Single-residue changes in a minibinder against a PRORP domain-containing protein

Target, the pentacotripeptide-repeat region of a PRORP domain-containing protein: MPRSCFWNAIIVGYVQEEEEVVAFSLFQRMNLDGVVPDEVSLASILSACGNIKVLDVGQQLHCLSVKLGLEPNLFAGSSLIDMYSKCGDIEDAQKIYSRMPERSVVSFNALIAGYAPKNIKEAISLIHEMLILGLKPSEITFVSIIDVCKGSAKVILACRSIVL

Starting minibinder, 77 residues: MDEILRQAREIIRRGPPPPNFLELLLEVEKQRREFEELLMEAPGELSPEEITLYVRIFVRMQKAQIRKFFENNRRRR

Modelled complex:
Amino acid sequence: MPRSCFWNAIIVGYVQEEEEVVAFSLFQRMNLDGVVPDEVSLASILSACGNIKVLDVGQQLHCLSVKLGLEPNLFAGSSLIDMYSKCGDIEDAQKIYSRMPERSVVSFNALIAGYAPKNIKEAISLIHEMLILGLKPSEITFVSIIDVCKGSAKVILACRSIVL
Amino acid sequence: MDEILRQAREIIRRGPPPPNFLELLLEVEKQRREFEELLMEAPGELSPEEITLYVRIFVRMQKAQIRKFFENNRRRR
């Protein structure tokens, strides 16, 4: 088993059990032991950053992602978008989204969730962009909109404009 | 596989009973480091999915240990 695969499996387990601080400590030990992070490592640890909203750590991991050439990677890039969105830095989330050569439902959902509480029209516009690119919105996509609108007339209008 | 899970359970049980919460946290940290060393000594025997599963089980056992500590302290006067 590759050394990165082994470390990633342990880190994923701690992140899934909401032990983010332990996951950060393990990520640091992985790097000190000379194991270079990959897109799985970064996705896992960036998810932890977003969950507990530690923007300064997330920015350091962003810098590391750029140094490793992983910012345009679908998994790492989507995880950066999600981390920034959860930390409330939608501007940096948008910048990463704009630079990605390939986008996925996951990256769109992360950006939509970040925009929904601040600019619902932009969140809806991103759903339309998903459809234009041939990506199918998921139930998670619509939950982000519905949670913000809380059954208001805006929720009804948002749902109808997407369905057409 | 069963042996690693048995060893993980043994690590959790063998620490002295902590007299207060700070000592509990230090024991939890020690147990975690010992468990992680055990996983690292046998890297070829487990799949990534098994490793993730055992980490999740270990964390849940530690959370149960912490919960039991608070239950026992509530039973004191």

The site is a mostly helical stretch near the start of the target sequence. Target residues F6, A9, I10, V12, G13 and Y14 form a largely nonpolar surface, accompanied by the polar Q16, the acidic E17 and E19, and the basic R29. The binder faces it with its second and third helices. All structures and binding outcomes here are computational estimates, and none has been measured. Each variant makes one change to the current lead, initially the starting design, and is compared with it.

The first variant is Q62E, in helix 3, where the glutamine has no stable contact with the target. Predicted affinity falls sharply. The glutamate makes no contact either, so direct interactions do not explain the result. One possibility is that the added negative charge is unfavorable on a helix that faces target E17 and E19.

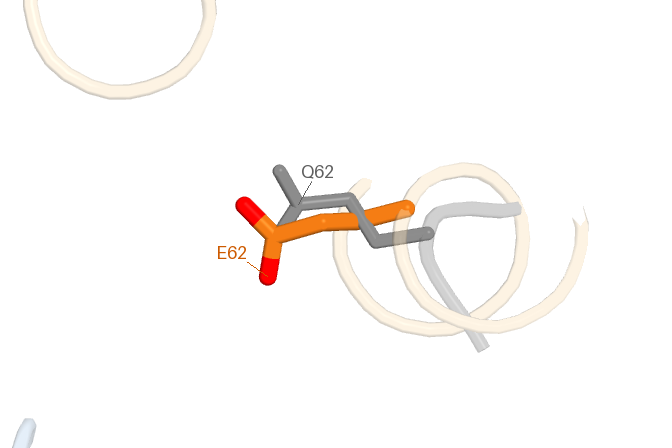
Q62E, with the old side chain in gray and the new one in orange; target residues, blue in the close-ups, are too distant to appear here. These views use one predicted model apiece and draw its polar contacts as dashes; the text counts only contacts that most of the models share.

E36K reverses a charge in helix 2. The glutamate forms a salt bridge with target R29 and both lies against and hydrogen-bonds to target Y14. This variant is a much poorer predicted binder. The lysine keeps none of those interactions and puts a positive charge near R29, while binder R32 loses its hold on target Y14 and V22. Trading attraction for repulsion probably unsettles this end of the interface.

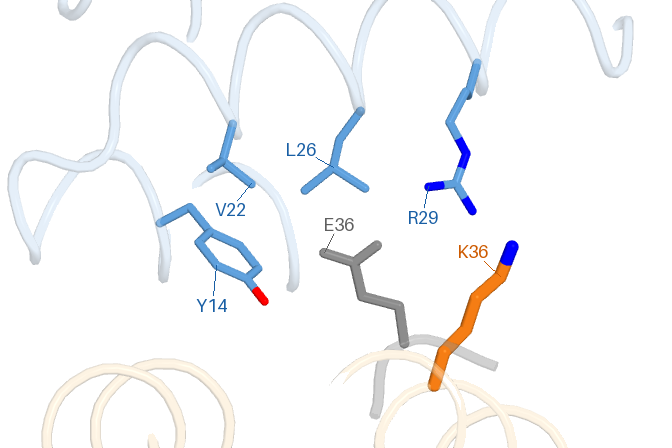
E36K with target Y14, V22, L26 and R29.

In K63Y, an aromatic residue replaces a helix 3 lysine that hydrogen-bonds to the backbone of target E17. Predicted binding is essentially unchanged, and the lead keeps K63. The tyrosine hydrogen-bonds to target E19 instead, while contacts from binder L39 to target I10 and from binder V59 to E19 disappear. One polar interaction appears to stand in for another.

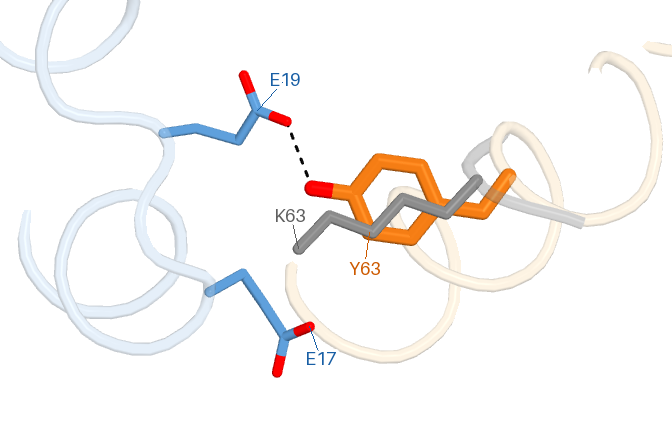
K63Y beside target E17 and E19.

R56E alters a helix 3 arginine that rests against target G13, Q16 and E17, with a hydrogen bond to Q16 and a salt bridge to E17. The change is predicted to weaken binding severely. The variant cannot be placed reliably on the target, so its contacts are unknown. Losing the arginine's interactions and bringing an acid toward E17 could both contribute.

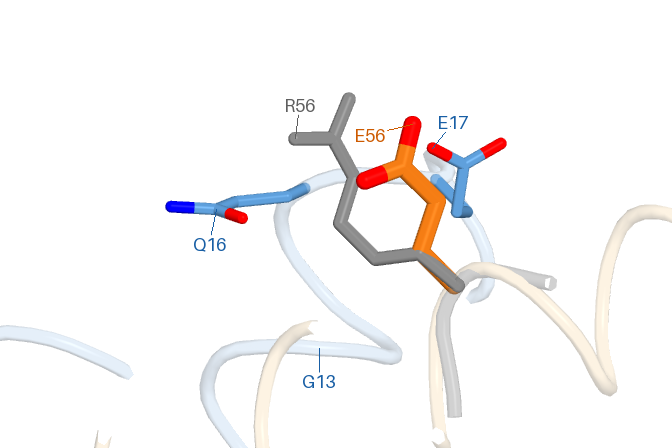
R56E laid onto the earlier design's pose, with target G13, Q16 and E17.

F35G removes a helix 2 aromatic ring that only grazes target Y14. Predicted binding is greatly reduced. The glycine has no lasting contact, and binder L39 parts from target I10. So little direct contact hardly accounts for the loss. The phenylalanine may support the binder's own fold, and glycine also tends to destabilize helices.

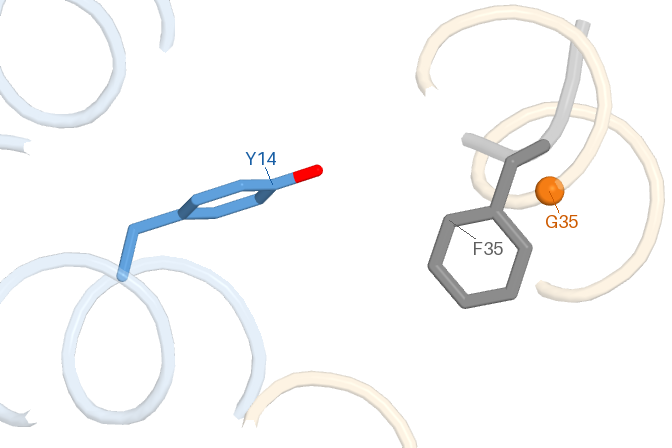
F35G near target Y14.

R56Y puts tyrosine in place of the arginine that spans target G13, Q16 and E17. It is expected to hurt binding badly, and again no dependable binding pose emerges. Since a large neutral residue fares poorly here as well as an acidic one, repulsion alone is an unlikely explanation. The position seems to need the arginine's combination of reach, positive charge and hydrogen bonding.

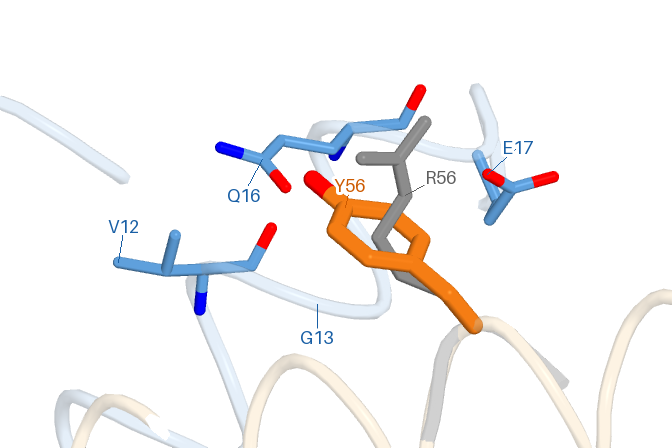
R56Y superimposed on the earlier design's pose, with target V12, G13, Q16 and E17.

K63F replaces the lysine that bonds to the backbone of target E17 with a nonpolar ring. The variant is a poorer predicted binder. The phenylalanine leans on target E19 without a hydrogen bond, and binder V59 loses contact with that residue. The comparison with tyrosine, which differs only by a hydroxyl, suggests that this acidic edge favors a hydrogen-bond donor.

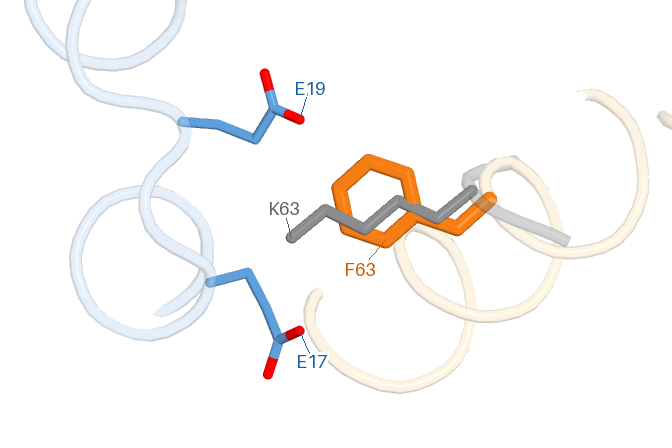
K63F with target E17 and E19.

K63R exchanges the same lysine, with its backbone hydrogen bond to target E17, for the other strongly basic residue. Predicted affinity rises, and this variant becomes the current lead. The arginine retains the backbone bond and adds salt bridges to target E17 and E19. Its longer side chain and broad guanidinium group probably engage the acids more readily than lysine does, while supplying a charge that the aromatic residues lack.

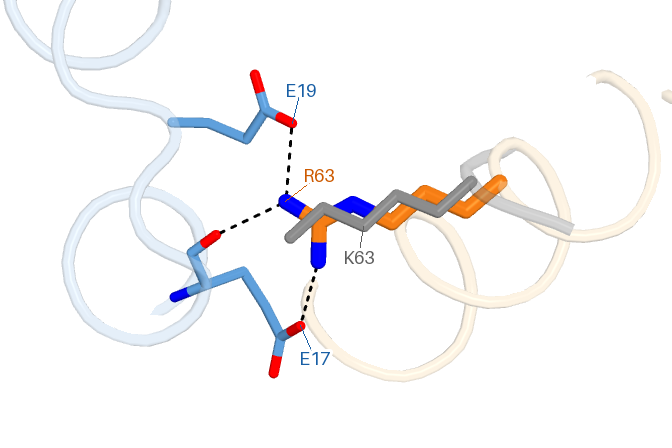
K63R next to target E17 and E19.

On this new background, L39I changes a helix 2 leucine that sits against target F6 and I10. Predicted binding stays about level, so L39 is retained. The isoleucine only brushes I10 and no longer reaches F6. A hydrophobic residue of the same size seems adequate, even with looser contact.

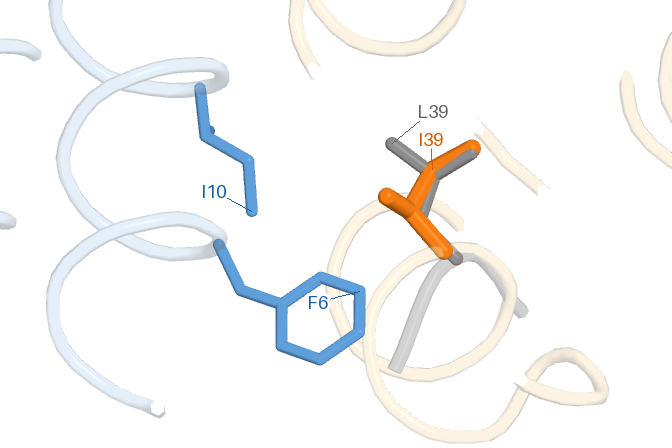
L39I with target F6 and I10.

R60S shortens a helix 3 arginine that lies along target E17 and forms a salt bridge with it. Predicted binding is reduced. The serine makes no persistent contact, presumably because it is too short and uncharged. Although binder R56 and R63 also pair with E17, R60 appears to make its own contribution.

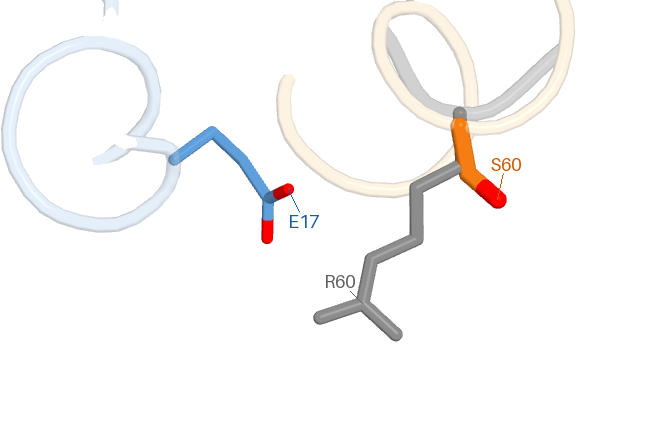
R60S beside target E17.

L39D introduces an acid in place of the leucine touching target F6 and I10. Predicted affinity drops steeply. The aspartate makes no steady contact, the binder shifts on the target, and binder R32 comes away from target Y14 and V22. A charged group is probably costly to hold against this hydrophobic patch, where it would shed water without gaining a partner.

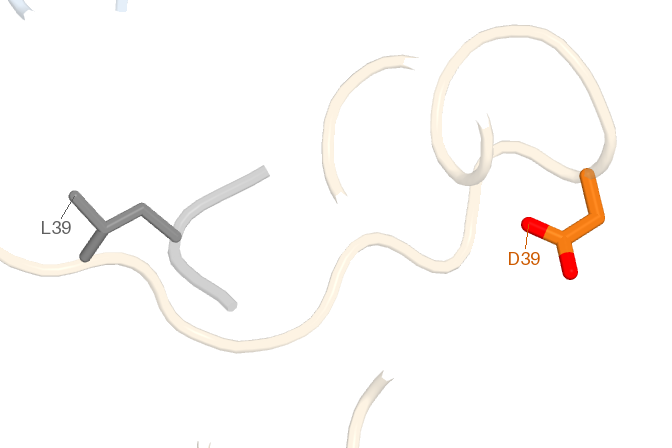
L39D with the old binder laid onto the new pose and no target residue close enough to draw.

T52S removes a methyl group from a helix 3 threonine that hydrogen-bonds to the backbone of target A9 and nestles against target V12. The result is a far poorer predicted binder. Serine preserves the bond to A9, but the V12 contact is lost, as is the hydrogen bond from binder R56 to target Q16. The methyl group likely both fills space and helps position this stretch of helix.

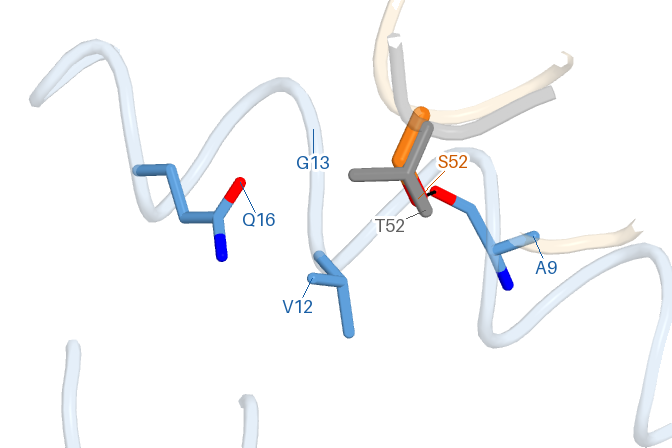
T52S among target A9, V12, G13 and Q16.

R33A trims a helix 2 arginine that, in the current lead, touches the similarly charged target R29. It is expected neither to help nor to hurt appreciably, and R33 stays. The alanine is out of contact with the target, and binder L39 loses its contact with target I10. Relief of repulsion may offset the lost packing, or the position may simply matter little.

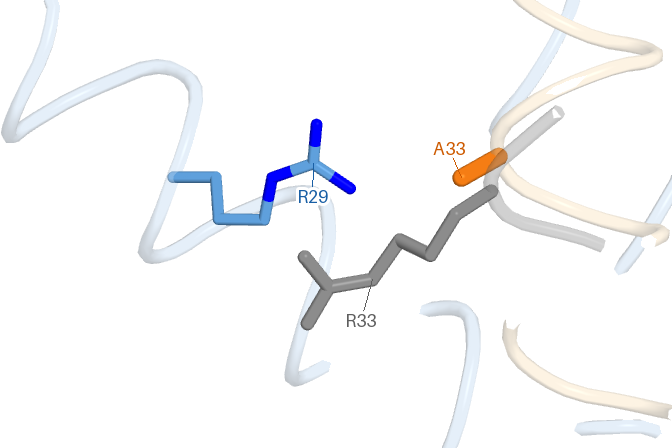
R33A with target R29.

L39T places a smaller, polar residue where leucine meets target F6 and I10. This is predicted to weaken binding greatly, and the variant has no well-defined pose. Threonine shares its branching near the backbone with the tolerated isoleucine, so branching alone is unlikely to be the cause. Together with aspartate, it points to a need for nonpolar bulk.

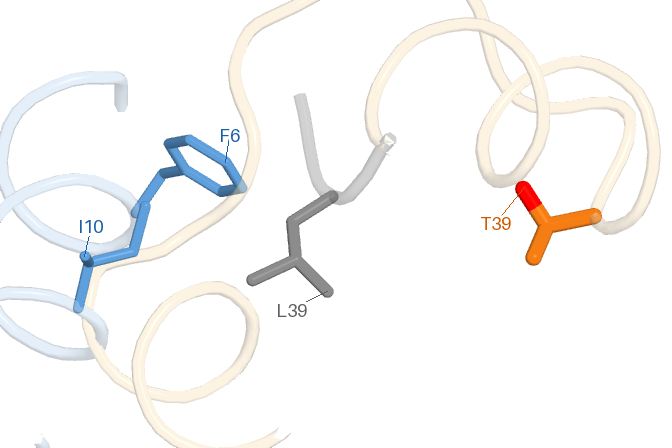
L39T laid onto the earlier design's pose, with target F6 and I10.

P48I replaces a proline early in helix 3 that contacts target M1 and C5. Predicted affinity falls. The isoleucine touches the same residues, so the contacts offer no explanation. Proline often suits the first turn of a helix, and its rigidity may help set the local backbone.

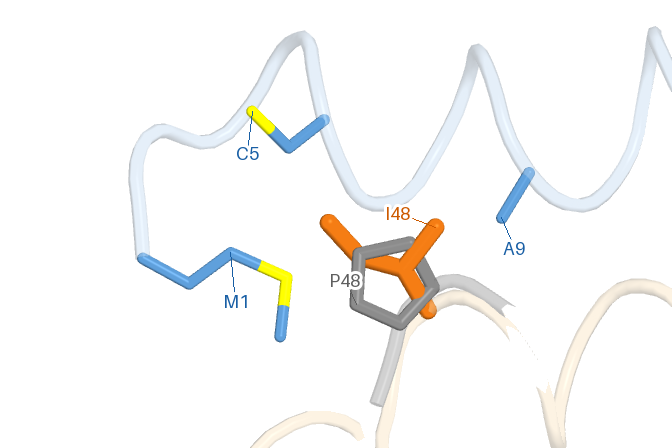
P48I with target M1, C5 and A9.

R32G deletes a helix 2 side chain that lies across target Y14 and V22. Predicted binding is much reduced. The glycine touches neither, and binder R33 is no longer near target R29. The arginine seems to serve as a long packing surface here, although the flexibility of glycine could also account for part of the loss.

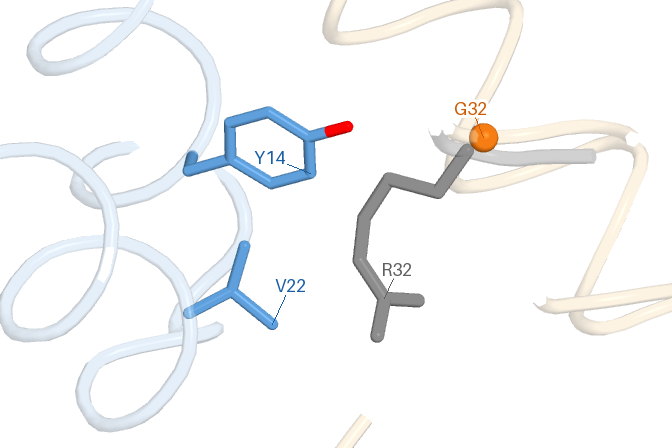
R32G with target Y14 and V22.

P43A changes a proline at the end of helix 2, which touched target F6 in the starting design but has no stable contact in the current lead. The variant is a better predicted binder and becomes the lead. The alanine settles against F6, while binder M40 gives up contact with target W7. Removing the proline ring may let the helix end fit more closely against F6.

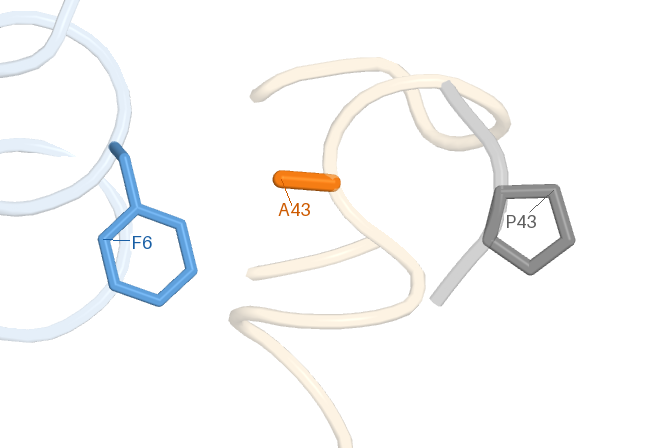
P43A beside target F6, with the old binder laid onto the new pose.

The best design overall carries P43A+K63R. It is a much better predicted binder than the starting design, and its interface is modelled with confidence.

Final sequence: MDEILRQAREIIRRGPPPPNFLELLLEVEKQRREFEELLMEAAGELSPEEITLYVRIFVRMQRAQIRKFFENNRRRR

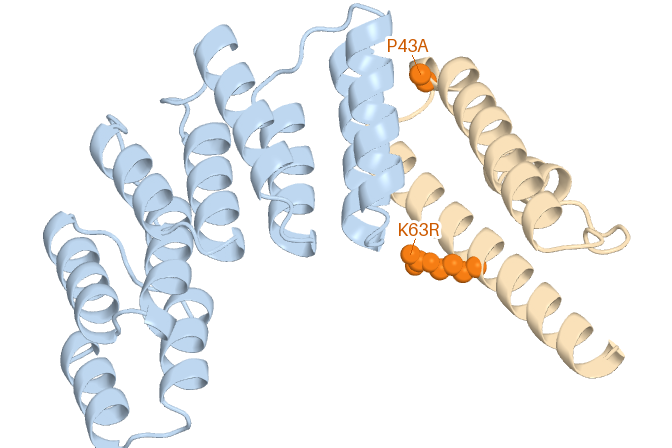
The final complex, with the target in pale blue, the binder in pale orange and the side chains that differ from the start as orange spheres.

For this target, the predictions favor a nonpolar center with complementary charges alongside it. Target F6 and I10 call for leucine or isoleucine at binder position 39, and alanine is preferred to proline at 43. Binder M40, I51, V55 and V59 add packing along the surface from target F6 to Y14, although none was varied. Threonine suits position 52, where it offers a hydroxyl to the backbone of target A9 and a hydrophobic contact to V12.

The acidic edge formed by target E17 and E19 favors arginines at binder positions 56, 60 and 63, with both replacements at 56 causing large predicted losses. On helix 2, the predictions favor glutamate at 36 opposite target R29 and the long arginine at 32 over target Y14 and V22, whereas position 33 tolerates alanine. They argue against acids at 56 or 62, lysine at 36, polar residues at 39, serine at 52 or 60, phenylalanine at 63, and glycine at 32 or 35. Binder F35, P48 and Q62 are worth keeping even though their contacts do not explain the predicted cost of replacing them.